Client: The target is a DUF7344 domain-containing protein from Haloarcula.

Target sequence: MADAGSVDELFRALADSRRRAALSCLATHGELALPDLADELAEIEYGRPLTEIDPESVTELYFDLYHSHVPCLVAADLVEYDQPQDHVAITDHGDIAQSELVEQARTLVTP

Starting nanobody: DVQLVESGGGLVQPGGSLRLSCAASGFTFSIASMGWFRQAPGKEREFIGAIKVDSGSTYYEVSEKGRFTISRDNSKNTLYLQMNSLRPEDTAVYYCAAYARLSGGRTKIYWGQGTLVTVSS

Computed backbone of the complex, before any changes:
Amino acid sequence: MADAGSVDELFRALADSRRRAALSCLATHGELALPDLADELAEIEYGRPLTEIDPESVTELYFDLYHSHVPCLVAADLVEYDQPQDHVAITDHGDIAQSELVEQARTLVTP
Amino acid sequence: DVQLVESGGGLVQPGGSLRLSCAASGFTFSIASMGWFRQAPGKEREFIGAIKVDSGSTYYEVSEKGRFTISRDNSKNTLYLQMNSLRPEDTAVYYCAAYARLSGGRTKIYWGQGTLVTVSS
């Protein structure tokens, strides 16, 4: 059961557009190697194929996922991270958050 | 080939200082994010800090900020870790890391072989 601090952690985790996009990708795939998640997010953010994106830009995205975004999603129990395999997987809570919170919030801001 | 070779490890007494070096090749050093990790026996690899290319700033794990300093010298393709006020719990193998995407490959963390630091009386 979540307490008030856990609810705050959930909404802090979902307040960032990159973290929401990551959760969406993971909801589709279930689990991804972190480099594959970084590749997919880079294509989304830059709007072009991975081969047309500077390698440095993708490595900085991977860096931010590894050190900031994935830990934030783990703390909110939205994903699990397997450090030996460098894999991230959506949890049941993550699936619900994506379908019931993130997508519903999008409808509130779309005209 | 990405190559990272750490050096400067050894035995040091508690309260002492040590400077680690990481010689890097096989990628463009001046535009790479680079960092230091450590791994104590039986534990997972632990992040210490990094220099990010996009901001030029250093990013530290909070508990280490006051004792450890990361710097780099682009003219020597070398990353440094200055460690002060060392404690027995700092005993670990210290690894240099580079965040890179090579042509035709995936983005990943490239690791050195490590250098052992032992803090003991």

Consultant: Every structure and outcome here is a prediction, not a measurement.

Client: Numbering sequentially along each chain, binder Tyr59 rests against target His67. What does Tyr59→Arg do?

Consultant: The modelled interaction gets much weaker, and no reliable pose emerges. Arginine probably cannot replace the flat ring against this target helix.

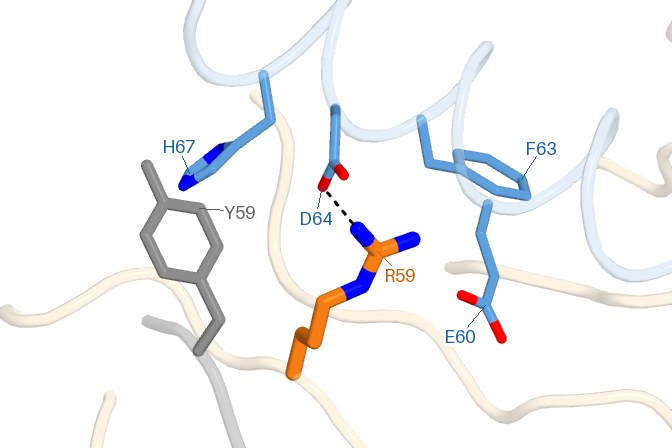
Tyr59→Arg, with the old side chain gray, the new one orange, and target Glu60, Phe63, Asp64 and His67 blue. The close-ups each come from a single predicted structure, whose polar contacts are dashed; only those that persist from model to model count as bonds in the text.

Client: Binder Lys52 touches target Phe63 and forms a salt bridge with target Asp64. What about Lys52→Met?

Consultant: The calculation disfavors it and leaves the binder's placement uncertain. Methionine is similarly long but uncharged, which likely matters on this acidic surface.

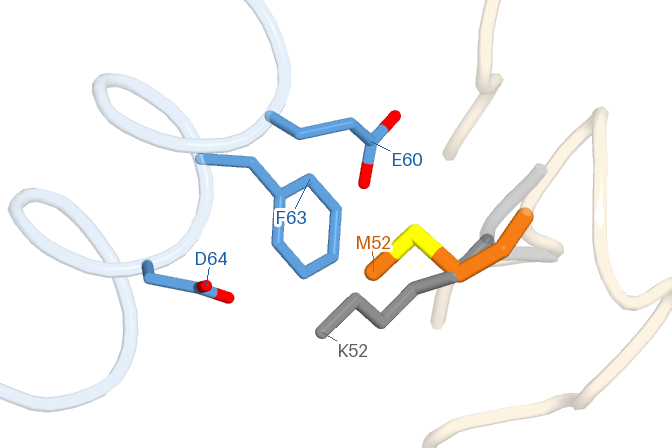
Lys52→Met, overlaid on the earlier pose, with target Glu60, Phe63 and Asp64.

Client: And Ala50→Trp, where the binder's alanine meets target Phe63?

Consultant: That is predicted to be severely damaging. No convincing arrangement appears, suggesting that tryptophan is too large for the space.

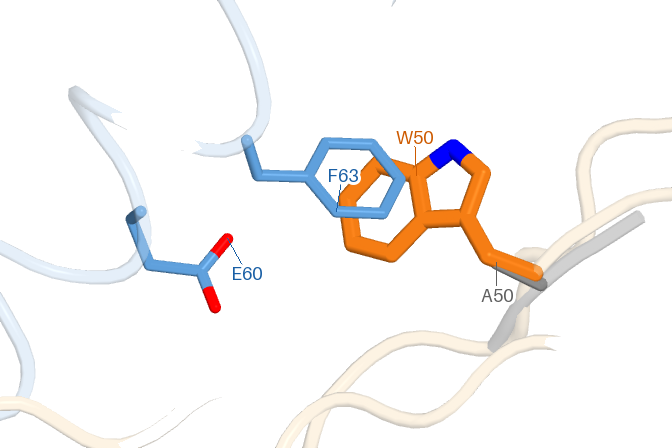
Ala50→Trp, overlaid on the earlier pose, with target Glu60 and Phe63.

Client: In the binder's CDR3 loop, Thr107 lies against target Thr59 and Tyr62. How does Thr107→Met fare?

Consultant: This mutant is less likely to bind, by the model, and its contacts are uncertain. A longer side chain without a hydroxyl may fit poorly.

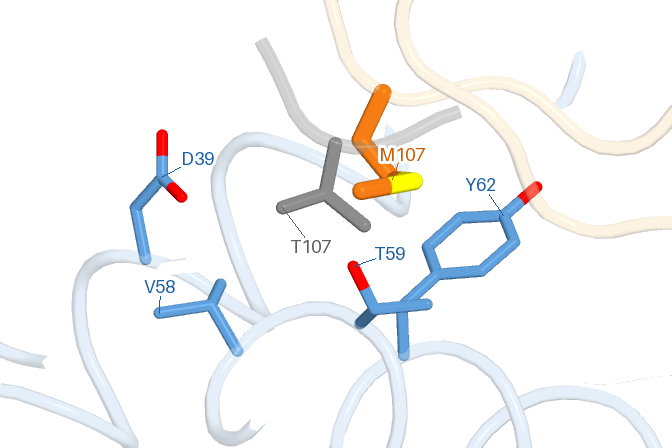
Thr107→Met with target Asp39, Val58, Thr59 and Tyr62.

Client: Binder Asp54, in CDR2, sits against target Glu60, another negative charge. What happens with Asp54→Arg?

Consultant: The modelled interaction gets much stronger, making this the best design so far. Arginine forms salt bridges with target Asp54 and Glu56, adding packing and a backbone hydrogen bond to the latter. The pose shifts: binder Ala32 reaches target Pro55, and binder Ser33 moves its hydrogen bond from target Glu60 to Thr59. Binder Phe37 and Lys52 leave target His67 and Phe63, respectively. Relief of charge repulsion plausibly contributes to the gain.

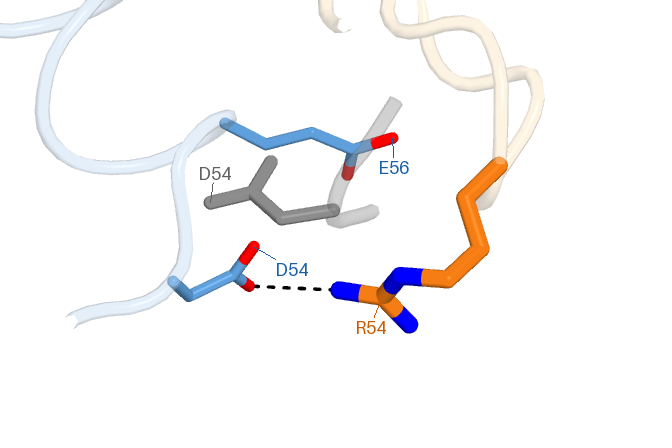
Asp54→Arg, with the old binder overlaid on the new pose, beside target Asp54 and Glu56.

Client: From there, what does Arg54→Asn do, given arginine's bridges to target Asp54 and Glu56?

Consultant: It is predicted to destabilize the complex greatly, leaving no dependable pose. Asparagine may suit this loop poorly, though that need not mean a positive charge is essential.

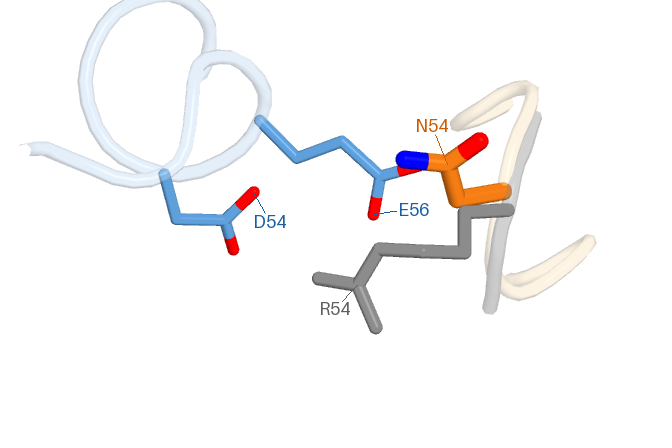
Arg54→Asn with target Asp54 and Glu56.

Client: Binder Ile109, in CDR3, now touches target Pro35 and Tyr62. What about Ile109→Val?

Consultant: The calculation favors it, so the swap is carried forward. Valine keeps both contacts, and binder Thr107 gains one with target Pro35. Removing one carbon may let the loop settle closer.

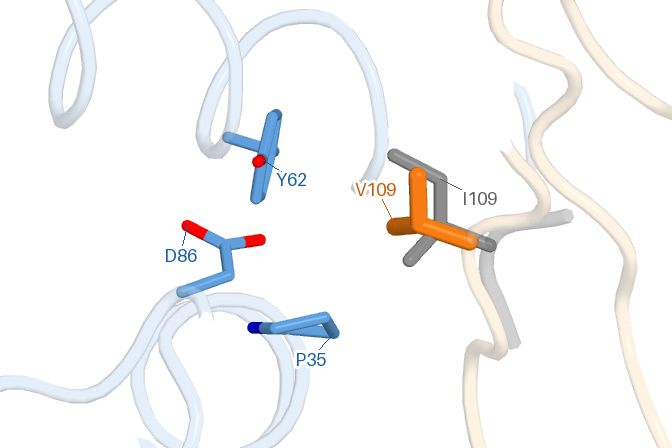
Ile109→Val with target Pro35, Tyr62 and Asp86.

Client: And Val109→Tyr, against the same target Pro35 and Tyr62?

Consultant: By the model, binding becomes far less likely. Tyrosine touches both, but binder Ser33, Arg106 and Thr107 lose their respective contacts with target Phe63, Asp36 and Pro35. The bulky ring probably pushes the surfaces apart.

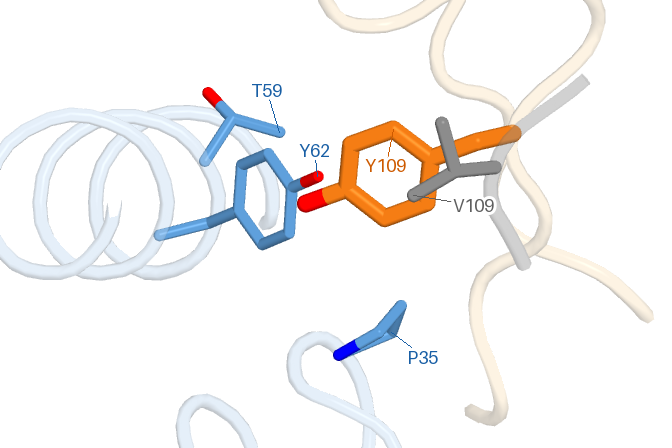
Val109→Tyr with target Pro35, Thr59 and Tyr62.

Client: Binder Thr107 now meets target Pro35 and hydrogen-bonds to target Asp39 through both backbone and side chain. How about Thr107→Lys?

Consultant: It is strongly disfavored by the calculation, with no trustworthy pose. Despite the nearby acid, this site seems to prefer a compact, hydroxyl-bearing residue to a long, positive one.

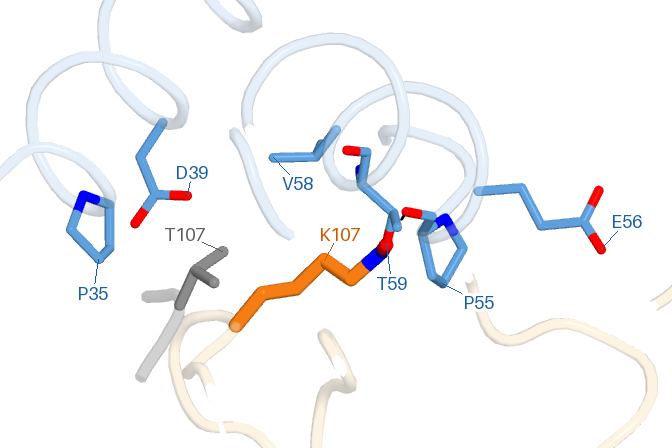
Thr107→Lys with target Pro35, Asp39, Pro55, Glu56, Val58 and Thr59.

Client: Binder Ala50 still rests on target Phe63. What does Ala50→Asp give?

Consultant: A much weaker modelled interaction. Aspartate keeps that contact, and binder Phe37 and Tyr99 gain packing. However, binder Ser33 loses its hydrogen bond to target Thr59 and its contact with target Phe63, while binder Lys52 loses its bridge to target Glu60. Burying a charge against an aromatic ring is probably costly.

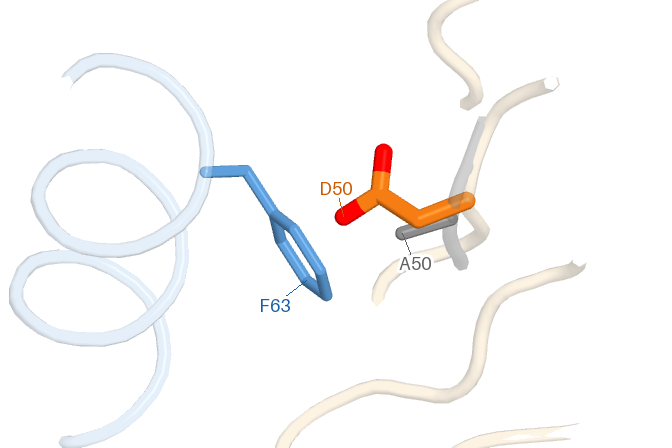
Ala50→Asp with target Phe63.

Client: In CDR3, binder Tyr99 nestles against target Thr59, Tyr62 and Phe63. What about Tyr99→Phe?

Consultant: That is predicted to stabilize the complex, and it joins Arg54 and Val109 in the best design so far. The contacts are unchanged, so they don't explain the gain. Perhaps this largely aromatic patch prefers a ring without a polar hydroxyl.

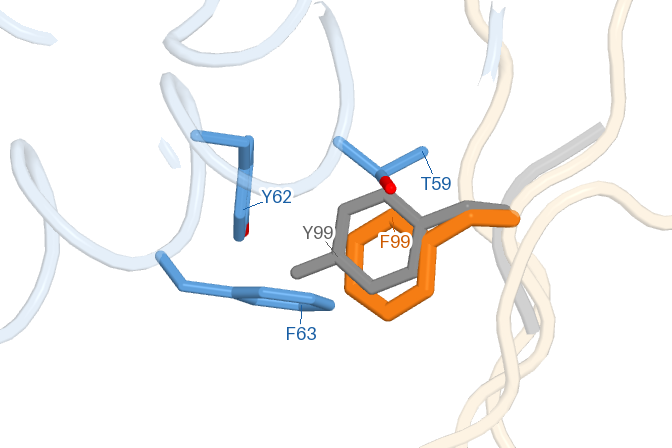
Tyr99→Phe with target Thr59, Tyr62 and Phe63.

Client: Binder Arg54 still pairs with target Asp54 and Glu56. How does Arg54→Ser compare?

Consultant: It is predicted to be tolerated, with no real change, so arginine stays. Serine keeps only the backbone hydrogen bond to target Glu56. The salt bridges thus look dispensable, and removing aspartate may account for much of the earlier gain. Why asparagine fares so poorly remains unexplained.

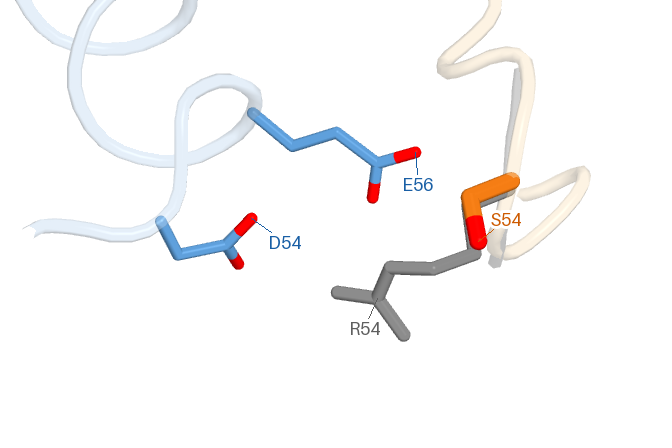
Arg54→Ser with target Asp54 and Glu56.

Client: And Phe99→Leu, where the binder's ring contacts target Thr59, Tyr62 and Phe63?

Consultant: The modelled interaction holds about level, and phenylalanine is kept. Leucine reaches the same partners, while binder Phe37 picks up target Phe63. Hydrophobic filling apparently matters more here than aromaticity.

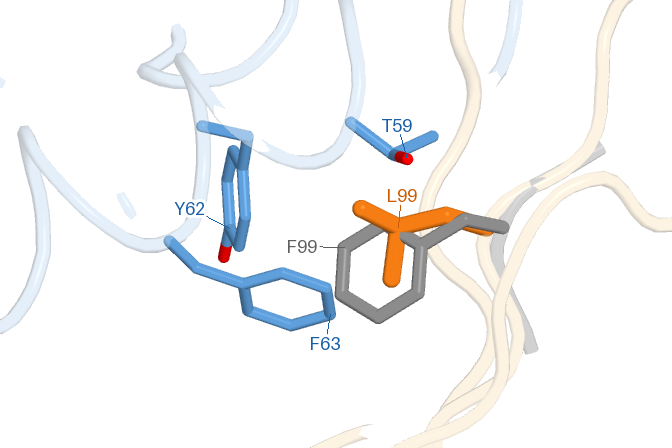
Phe99→Leu with target Thr59, Tyr62 and Phe63.

Client: Binder Gly104, in CDR3, only grazes target Leu50 and Thr51. What does Gly104→Asp do?

Consultant: The calculation is indifferent, so glycine remains. Aspartate brushes target Thr51, and binder Arg106 loses its salt bridge to target Asp36. This position probably lies too near the rim to matter much.

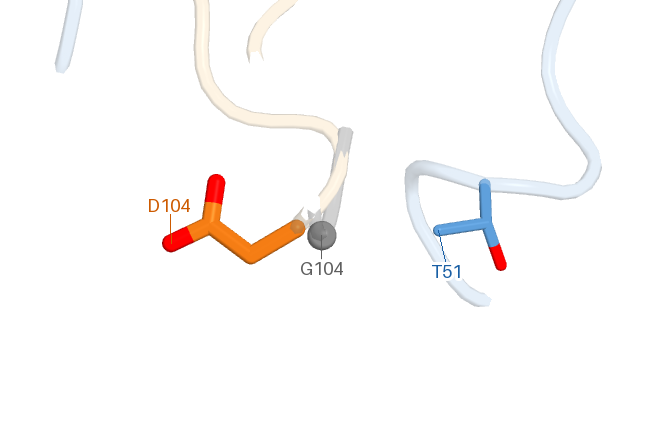
Gly104→Asp with target Thr51.

Client: What about Arg106→Tyr, replacing the binder residue that bridges to target Asp36?

Consultant: This mutant is about as likely to bind, by the model, and is not adopted. Tyrosine leans on target Leu50 instead. Either that compensates or the bridge contributes little.

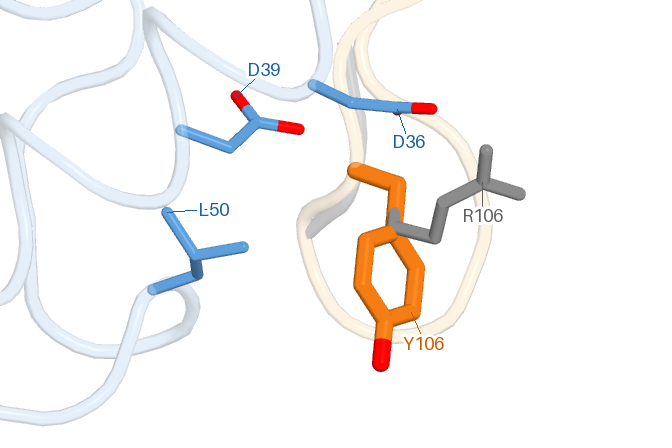
Arg106→Tyr with target Asp36, Asp39 and Leu50.

Client: And Arg106→Asn, starting from that same bridge to target Asp36?

Consultant: It is predicted to be tolerated without benefit, so arginine stays. Asparagine only skims target Asp39 and Leu50. With so little replacing it, the bridge appears to be worth little, perhaps because it is exposed to water.

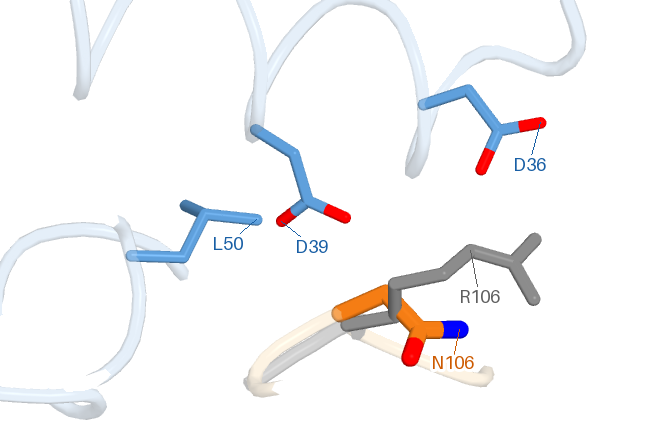
Arg106→Asn with target Asp36, Asp39 and Leu50.

Client: Binder Arg101, in CDR3, hydrogen-bonds to the backbone of target Leu50 and Ile53 and lies on target Pro55. How does Arg101→Trp fare?

Consultant: It is predicted to be highly damaging. Tryptophan keeps the proline contact but loses the hydrogen bonds, and binder Arg54 loses its packing and salt bridge with target Glu56. A rigid ring probably cannot reach those backbone carbonyls as arginine does.

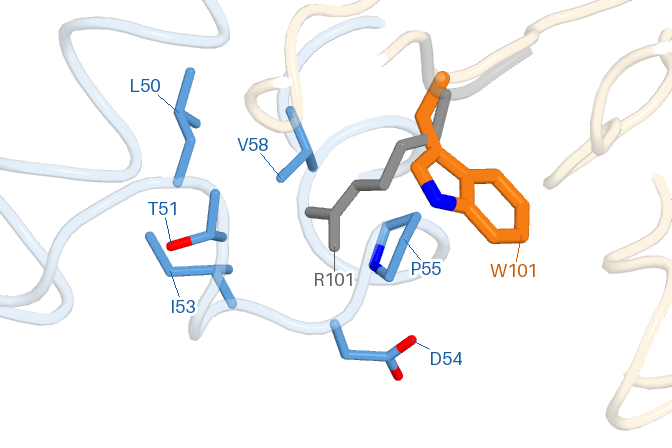
Arg101→Trp with target Leu50, Thr51, Ile53, Asp54, Pro55 and Val58.

Client: Binder Ser55, in CDR2, hydrogen-bonds to target Glu56 through its backbone and hydroxyl. What happens with Ser55→Thr?

Consultant: The modelled interaction gets far weaker. Threonine makes no lasting target contact, and binder Arg54 loses its bridge to target Asp54, along with its packing and backbone bond to target Glu56. The extra methyl group may distort a closely fitted loop.

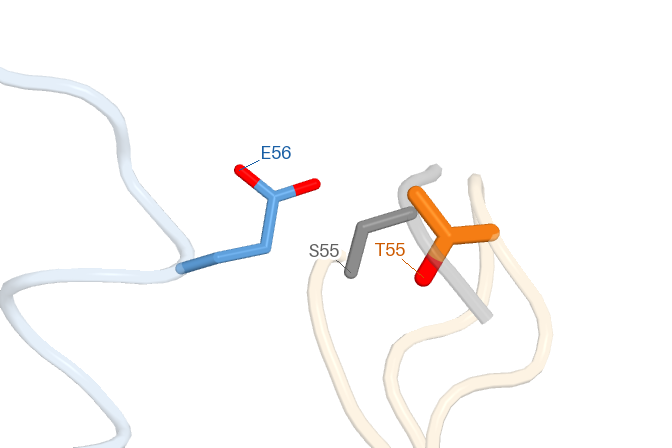
Ser55→Thr with target Glu56.

Client: Which design comes out best overall?

Consultant: The one carrying Asp54→Arg, Ile109→Val and Tyr99→Phe. The calculation favors it far above the start, and its interface is confidently predicted.

Final sequence: DVQLVESGGGLVQPGGSLRLSCAASGFTFSIASMGWFRQAPGKEREFIGAIKVRSGSTYYEVSEKGRFTISRDNSKNTLYLQMNSLRPEDTAVYYCAAFARLSGGRTKVYWGQGTLVTVSS

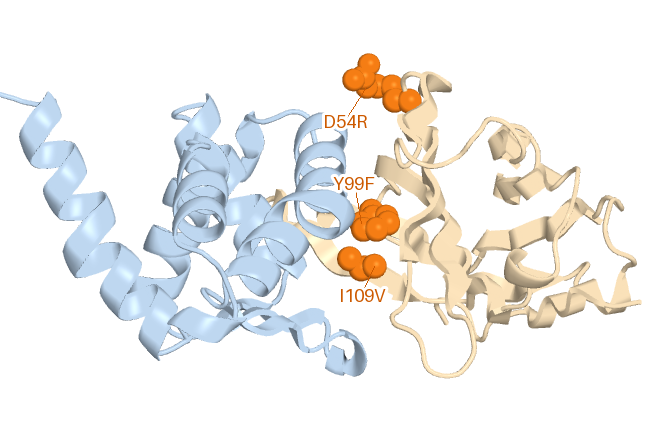
The final complex, with the target pale blue, the binder pale orange and side chains that differ from the start as orange spheres.

Client: So what does this target want from a binder?

Consultant: The predictions favor snug packing around target Pro35, Tyr62, Phe63 and His67. On the binder, that means tyrosine at 59, a small alanine at 50, hydrophobic phenylalanine or leucine at 99, and a compact valine at 109.

Around that core, they favor well-placed polar groups: binder Lys52 against target Glu60, Ser55 against target Glu56, Thr107 against target Asp39, and Arg101 against the target backbone. Arginine or serine suits binder position 54, while 104 and 106 look permissive.

They argue against aspartate at binder positions 50 and 54, asparagine at 54, and added bulk at 50, 55, 107 or 109. Acidic as the target is, positive charge at binder position 59 or 107 is predicted to be no substitute for fit.